The target is a LysR substrate-binding domain-containing protein from Stenotrophomonas. Its site spans a helical stretch, a neighbouring strand and several loops, and offers a mixture of hydrophobic and polar groups. The binder was a three-helix miniprotein of 94 residues.

Target sequence: MQRDELAILHLLPEELGGTCAAENRVFVPPWVAAQKRSIDLLTVLPMMRAGKLNRYSAVPVFRGSSFVPAEIAIHAQDPAGFATTIDIW

Starting binder sequence: SLSDEEEIDLLMEKIEKTRKKARKKFAENGFIPEDEAPPSSSKNNNSFFSVLRKLGKGDLKKVIKELKKILKLMEKALKKLDKIIKRLKKKKKQ

Co-folded model of the target and the binder:
Amino acid sequence: MQRDELAILHLLPEELGGTCAAENRVFVPPWVAAQKRSIDLLTVLPMMRAGKLNRYSAVPVFRGSSFVPAEIAIHAQDPAGFATTIDIW
Amino acid sequence: SLSDEEEIDLLMEKIEKTRKKARKKFAENGFIPEDEAPPSSSKNNNSFFSVLRKLGKGDLKKVIKELKKILKLMEKALKKLDKIIKRLKKKKKQ
Repeated sequence: MQRDELAILHLLPEELGGTCAAENRVFVPPWVAAQKRSIDLLTVLPMMRAGKLNRYSAVPVFRGSSFVPAEIAIHAQDPAGFATTIDIW
Repeated sequence: SLSDEEEIDLLMEKIEKTRKKARKKFAENGFIPEDEAPPSSSKNNNSFFSVLRKLGKGDLKKVIKELKKILKLMEKALKKLDKIIKRLKKKKKQ
């Protein structure tokens, strides 16, 4: 019912081969989707293009029965390391 | 005038304050659950703001642009929710 105010976030960004499959998408507040895009485009992708990162994961953490994740844990590595968490609720 | 680094600091402070308001409003209206407390004070130190601050030296203008976009999205969401709440109150008055 309240999904009209939520945005879709892609866990693996398209630039890294992410698809529109349901398992790659979560519903979040709009500013959270923008935060994720900024991290992926401004930090992760440049480091991958420079060869500093070769692995990427974005894992949603759910609490209770909500379909909106409480946080998204982002990790990228090999040979460098990058980790951040987006707090939603 | 403010330097780019100073502007980023101010934007990050304003975004954090606005994020708390927007999250609370979304929770009050059922878009997300209410969160009673984080698990601990040390849950992570790699917040979005820390990540962007580390990036910033190479492209501060781009960082500023992205922070302004995020803040505008938060403010737009708050305004939209305020309008919805006002309309619902008018319907209840009959």

All structures and outcomes here were computed, with each predicted complex scored at its interface, and none was measured.

In the starting model, the binder's first helix set Phe26 among target Glu5, Leu6, Pro29, Pro30 and Trp31, and the following loop reached target Val68 and Trp89. The second helix laid Phe48, Val51 and Leu55 along a surface that included target Ile39, Leu42 and Phe82. The third helix covered target Trp31, and its Glu66 formed a hydrogen bond with target Ser38. Each round made one or more swaps in the baseline, meaning the best design up to that point, and was compared with it.

Round 1 tried Ser42→Gly in the binder's second helix, and the variant ranked far lower. The serine had made no consistent contact with the target, yet with glycine the complex could not be modelled reliably. Glycine gives the backbone extra freedom and tends to destabilize helices, so the serine may have mattered to the binder's own shape. The swap was dropped.

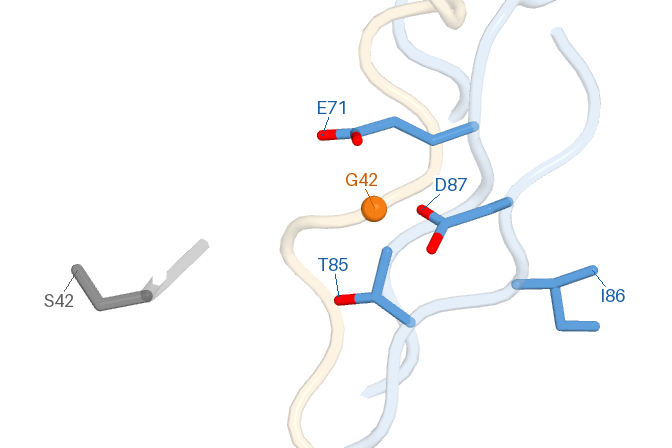
Binder Ser42→Gly, with the variant overlaid on the earlier pose near target Glu71, Thr85, Ile86 and Asp87; the old side chain is gray, the new one orange and the target's residues blue. Dashes in these pictures mark polar contacts in a single prediction; the description keeps to bonds found in a majority of the models.

Round 2 made the swap Leu55→Phe, also in the second helix, and was far inferior by the score. Leucine had rested against target Leu42, whereas the phenylalanine variant had no dependable placement on the target. Both side chains are hydrophobic, which suggests that the difficulty lay in accommodating a larger, rigid ring. The starting design remained the baseline.

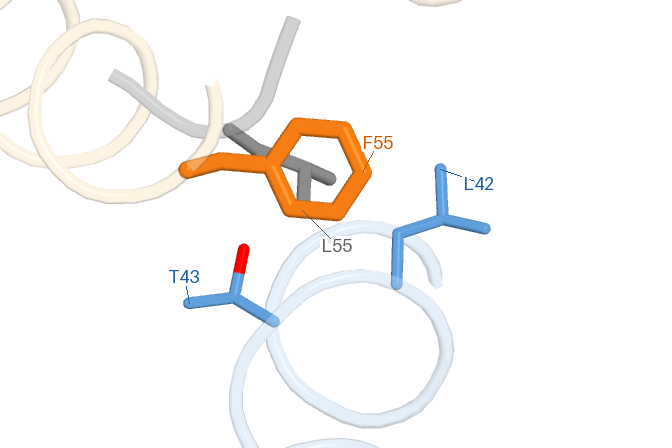
Binder Leu55→Phe beside target Leu42 and Thr43.

In round 3, Glu36→Asn, Lys62→Leu and Ala77→Met together ranked far lower. Binder position 36, in a loop, had no lasting target contact in either form, and position 62 only grazed target Leu42 before and after. In the third helix, Ala77 had sat against target Trp31, but methionine met Pro30 instead, while binder Ile84 gained a contact with target Glu5. The longer side chain may have fitted poorly beside the tryptophan, although no swap could be blamed individually. None was kept.

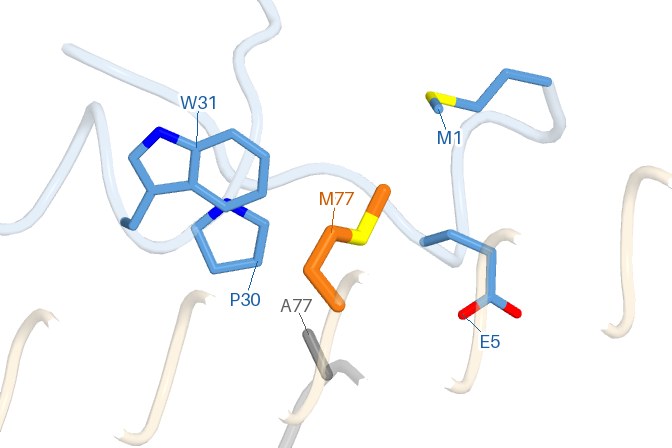
Binder Ala77→Met with target Met1, Glu5, Pro30 and Trp31.

Round 4 combined Arg19→Lys, Phe26→Tyr and Gly56→Phe, giving a design superior by the score. In the first helix, Arg19 had only brushed target Trp31 and Asp87, whereas lysine formed a salt bridge with Asp87 and a hydrogen bond to its backbone. Tyr26 retained the ring's contacts with target Glu5, Leu6, Pro29 and Trp31, gave up Pro30, and hydrogen-bonded to the backbone of Glu5. Tyrosine suits such a place because it offers phenylalanine's flat surface with a polar tip. Position 56 had no stable target contact as either residue.

The binder's loop also adjusted. Phe31 gained contacts with target Leu6 and Phe67 and a backbone hydrogen bond to Ser66, while binder Ile32, Pro33 and Val51 lost touch with target Pro29, Ser66 and Thr43, respectively. The new polar bonds plausibly helped, but the credit belonged to the set, and all three swaps entered the baseline.

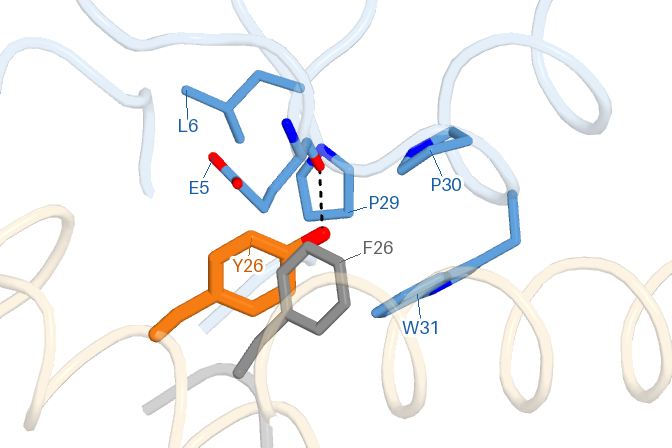
Binder Phe26→Tyr among target Glu5, Leu6, Pro29, Pro30 and Trp31.

Pro39→Ser, in round 5, left the ranking essentially unchanged. Neither residue engaged the target from this position in the binder's loop, and proline's restraint on the backbone was apparently dispensable there. The baseline kept Pro39.

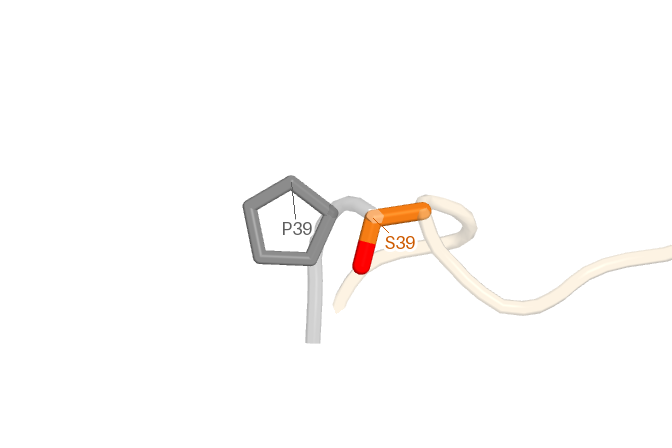
Binder Pro39→Ser, with no target residue near enough to draw.

Round 6 tested Leu55→Ala, which ranked higher. Alanine still reached target Leu42, and the neighbouring binder Phe56 now did too, while binder Ile70 gained target Ala34. In exchange, binder Ser47 lost a hydrogen bond to the backbone of target Thr85, and Val51 lost contact with target Thr84. A small, helix-favoring side chain may have let the second helix settle so that positions 55 and 56 shared the target's leucine. That reading also fitted the poor result with phenylalanine at 55. Ala55 was carried forward.

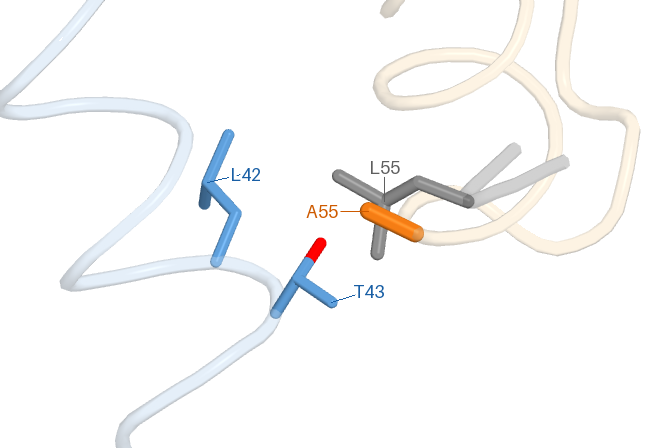
Binder Leu55→Ala beside target Leu42 and Thr43.

Round 7 brought together Asn44→Gly, Phe48→Leu and Ile84→Leu, and the result was far inferior by the score. In the second helix, glycine lost the contact that Asn44 had made with target Asp87. Phe48 had spanned target Gln35, Ser38 and Ile39, but leucine reached only Gln35. Position 84 stayed against target Glu5. Elsewhere, binder Val51 parted from target Phe82, and binder Ile70 from Ala34 and Gln35. Both the smaller side chain at 48 and the glycine in a helix were plausible causes, and all three swaps were discarded.

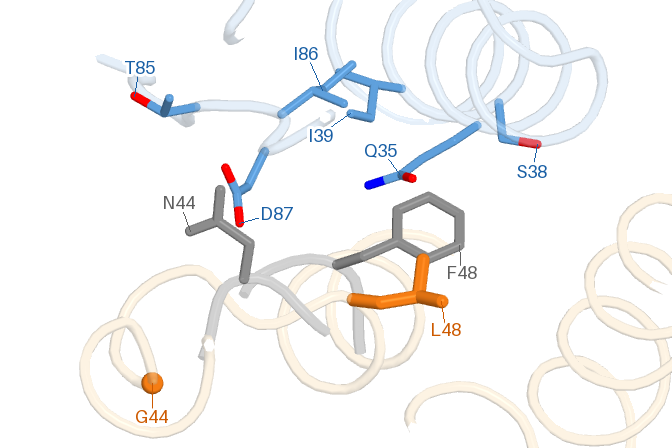
Binder Phe48→Leu and Asn44→Gly with target Gln35, Ser38, Ile39, Thr85, Ile86 and Asp87.

Round 8 introduced Ala37→Pro and ranked about level with the baseline. This binder loop position made no persistent target contact either way. The loop seemed to accept proline's rigidity without benefiting from it, and alanine stayed.

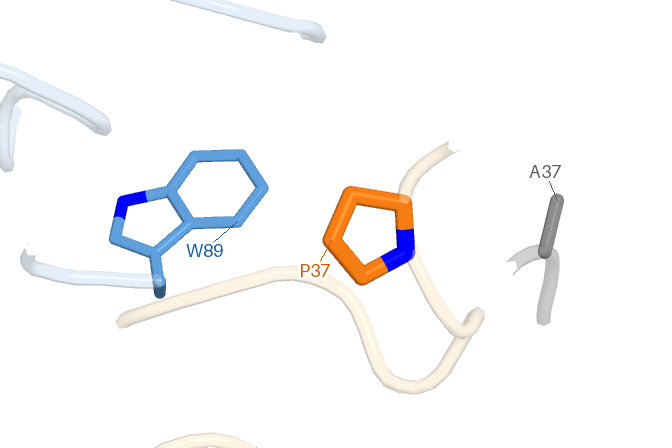
Binder Ala37→Pro near target Trp89, with the old binder overlaid on the new pose.

With Val51→Ser in round 9, the design ranked lower. From the second helix, valine had touched target Ile39 and Phe82. Serine kept Phe82 and gained a backbone hydrogen bond to target Thr43, but no longer reached Ile39. The likely lesson was that a hydrogen bond did not repay the loss of nonpolar surface between two hydrophobic partners. Valine was retained.

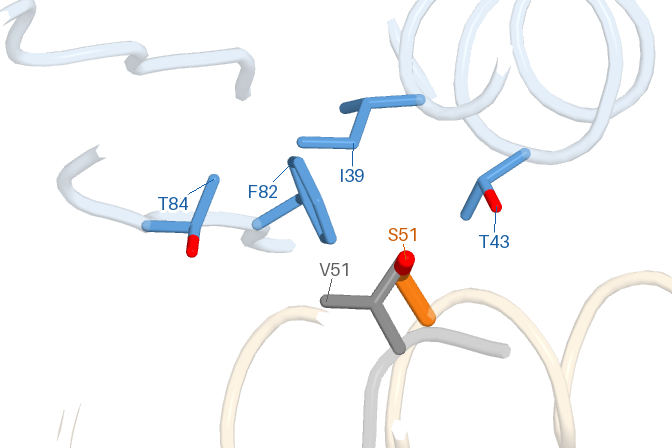
Binder Val51→Ser with target Ile39, Thr43, Phe82 and Thr84.

Round 10, Tyr26→His, proved inferior by the score. Histidine touched target Met1 and Glu5 and hydrogen-bonded to Glu5, but abandoned tyrosine's contacts with Leu6, Pro29 and Trp31. Binder Phe31 traded target Leu6 and its bond to Ser66 for Met1 and Gln2, and binder Ala22 lost target Trp31 as Lys19 gained it. The smaller, more polar ring probably filled this hydrophobic recess less well, and the baseline kept tyrosine.

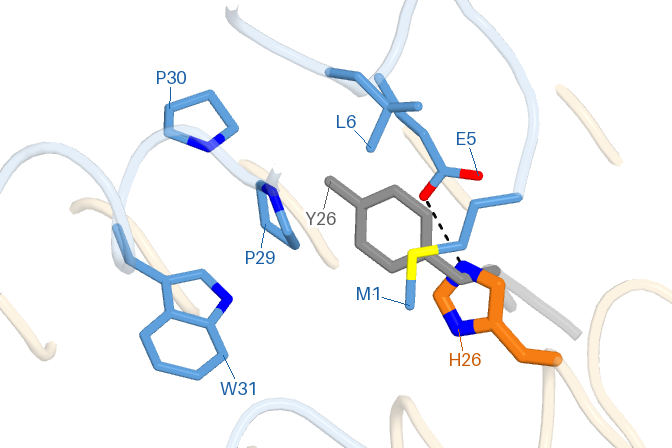
Binder Tyr26→His among target Met1, Glu5, Leu6, Pro29, Pro30 and Trp31.

Val51→Ile made little difference to the ranking in round 11. Isoleucine preserved the contacts with target Ile39 and Phe82 and extended to Thr84. Taken with the serine result, this suggested that the position wanted a hydrophobic side chain, with valine already large enough. The swap was not adopted.

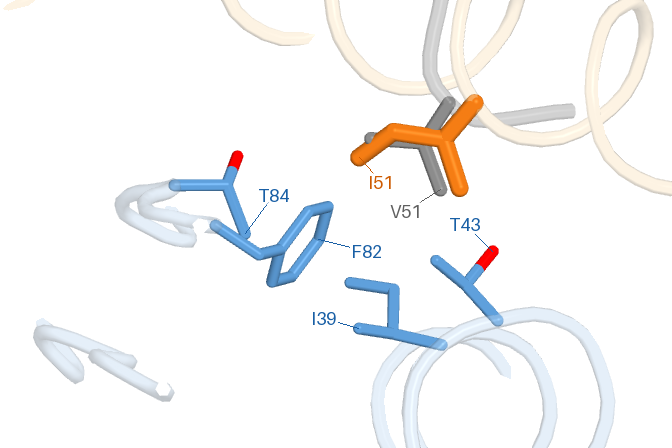
Binder Val51→Ile with target Ile39, Thr43, Phe82 and Thr84.

Round 12 applied Ala55→Gln, Phe56→Gly and Asp59→Asn, and ranked far below the baseline. Binder positions 55 and 56 both let go of target Leu42, while loop position 59 had no regular target contact before or after. Binder Phe48 and Val51 picked up target Thr43, and Pro33 regained target Ser66. However, Lys19 lost its hydrogen bond to the backbone of target Asp87, and Phe31 lost target Phe67 and its bond to Ser66. Removing the hydrophobic cover from Leu42 may have unsettled the wider interface, though the swaps were not separated. All were set aside.

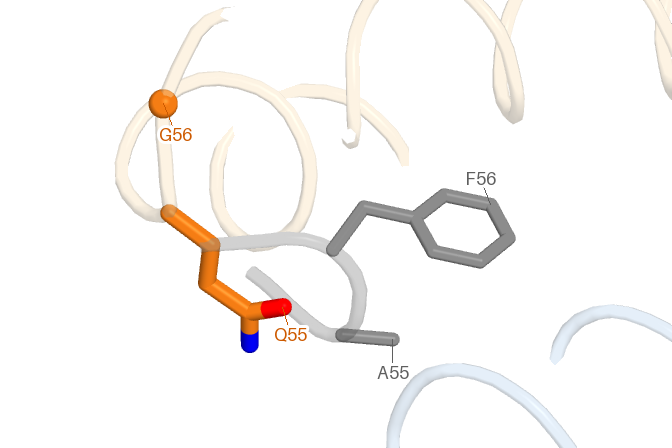
Binder Ala55→Gln and Phe56→Gly, with the old binder overlaid on the new pose and no target residue near enough to draw.

In round 13, Ala55→Pro was far inferior by the score. Proline still touched target Leu42, binder Val51 regained target Thr84, and binder Lys80 lost target Asp4. These modest changes hardly explained the size of the drop. Proline lacks the amide hydrogen needed for helical hydrogen bonding, so strain in the second helix was a more likely cause. Alanine remained.

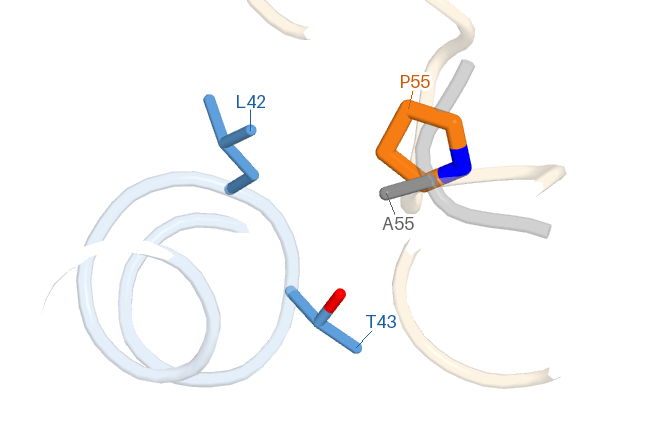
Binder Ala55→Pro beside target Leu42 and Thr43.

Round 14 changed the third helix with Ile84→Arg, and the variant ranked higher. Both residues lay against target Glu5, so the contacts alone did not account for the gain. A positive side chain could suit the acidic patch formed by target Asp4 and Glu5, although no salt bridge from Arg84 appeared in the model. Arg84 joined the baseline.

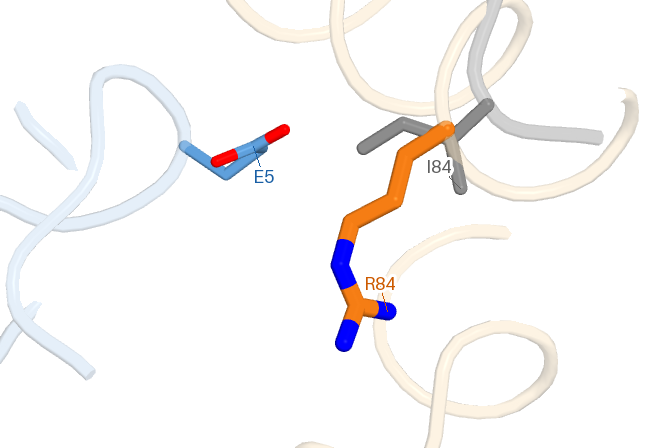
Binder Ile84→Arg beside target Glu5.

Round 15 tried Ala37→Pro on the updated baseline, and the two ranked about equally. As before, neither residue held a contact with the target, consistent with a tolerant loop position. The swap was not kept.

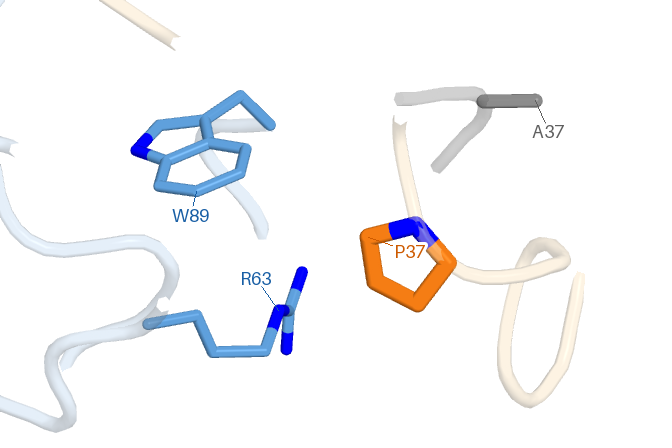
Binder Ala37→Pro near target Arg63 and Trp89, with the old binder overlaid on the new pose.

Round 16 grouped Phe31→Met, Phe48→Leu and Glu66→Ser, which ranked far lower. In the binder's loop, methionine kept target Leu6 and the backbone hydrogen bond to Ser66 but lost Glu5 and Phe67. Leu48 again reached only target Gln35, and the short serine at binder position 66 lost glutamate's hydrogen bond to target Ser38. As in round 7, binder Val51 left target Phe82 and Ile70 left Gln35. That repetition cast suspicion on the shared Phe48→Leu, but it was never tested alone. The baseline stood.

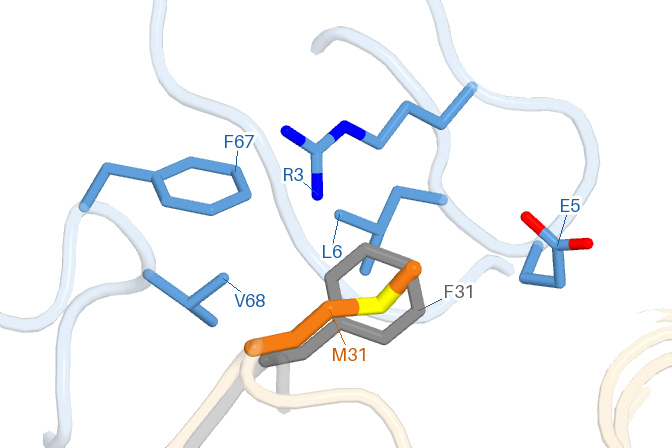
Binder Phe31→Met with target Arg3, Glu5, Leu6, Phe67 and Val68.

Tyr26→Ser, in round 17, was far inferior by the score. Serine maintained none of tyrosine's target contacts, and the binder shifted on the target. Binder Ala22 came away from target Trp31, and Phe31 lost target Leu6 and its bond to Ser66. A hydroxyl was apparently of little use without the ring that filled the recess and carried it to the backbone of target Glu5. Tyrosine stayed.

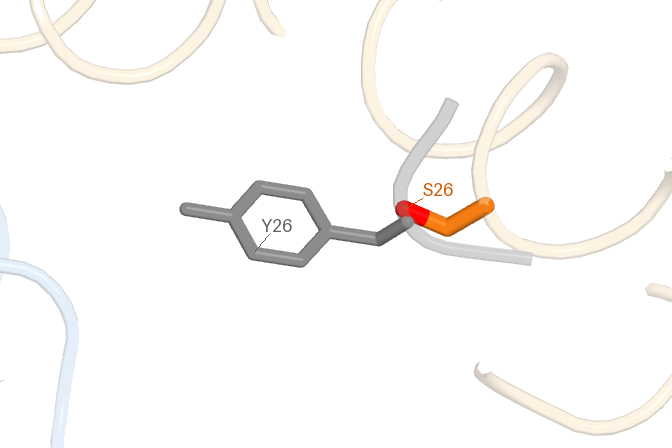
Binder Tyr26→Ser, with the old binder overlaid on the new pose and no target residue near enough to draw.

Round 18 made the swap Asp82→Glu in the third helix, with no appreciable change in rank. Neither acidic residue engaged the target. Binder Arg84 lost its contact with target Glu5 at no evident cost, a further reason not to attribute arginine's benefit to that contact alone. Aspartate was retained.

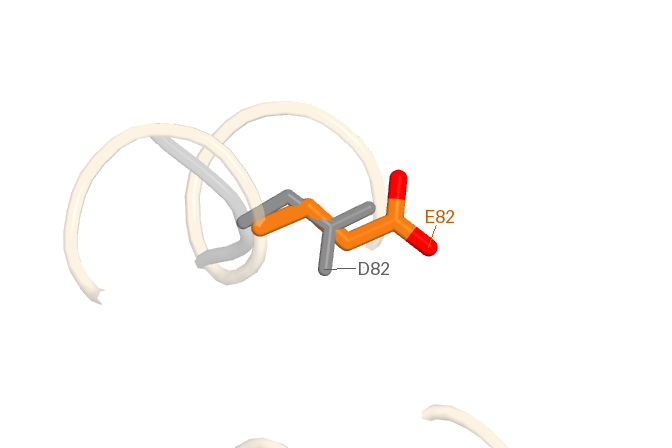
Binder Asp82→Glu, with no target residue near enough to draw.

Round 19 tested Lys43→Leu in the second helix, and the variant was comparable to the baseline by the score. Neither side chain made a sustained target contact, so the added hydrophobic surface presumably had no partner. Lysine stayed.

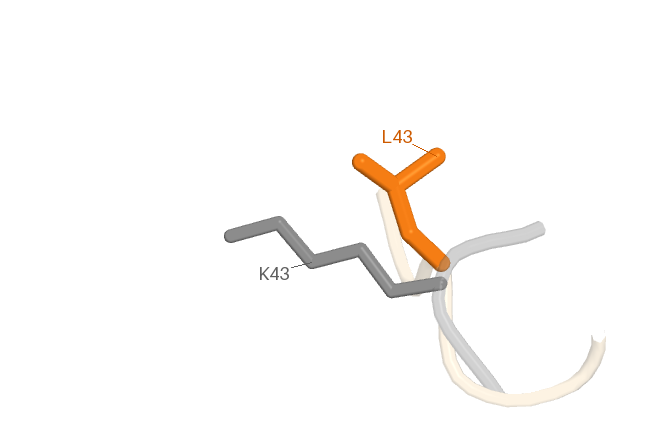
Binder Lys43→Leu, with no target residue near enough to draw.

The best design overall came from round 14 and carried Arg19→Lys, Phe26→Tyr, Leu55→Ala, Gly56→Phe and Ile84→Arg. It ranked far higher than the starting design, and its interface was predicted with confidence.

Final binder sequence: SLSDEEEIDLLMEKIEKTKKKARKKYAENGFIPEDEAPPSSSKNNNSFFSVLRKAFKGDLKKVIKELKKILKLMEKALKKLDKRIKRLKKKKKQ

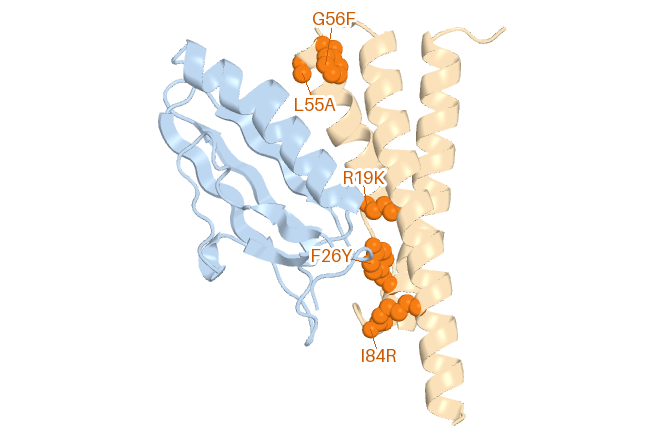
The whole final complex, with the target in pale blue, the binder in pale orange and the side chains that differ from the start as orange spheres.

For this target, the predictions favored a large aromatic side chain at binder position 26, with tyrosine lying among target Leu6, Pro29 and Trp31 and bonding to the backbone of Glu5. Along the second helix, they favored valine or isoleucine at 51 against target Ile39 and Phe82, and a small, helix-compatible alanine at 55 that shared target Leu42 with Phe56. The best model also used binder Phe31 against target Leu6 and Phe67, Phe48 across target Gln35, Ser38 and Ile39, and binder Ala22, Ile70, Leu73, Met74 and Ala77 around target Trp31, although none of these was tested alone.

Around that hydrophobic surface, the predictions favored arginine at binder position 84 near the target's acidic patch, in a design where Lys19 bonded to target Asp87 and Glu66 to target Ser38. They disfavored smaller polar residues at 26, serine at 51, phenylalanine or proline at 55, and glycine at 42, as well as the combinations that shrank Phe48 or uncovered target Leu42. The swaps tried at binder positions 37, 39, 43 and 82 made little predicted difference.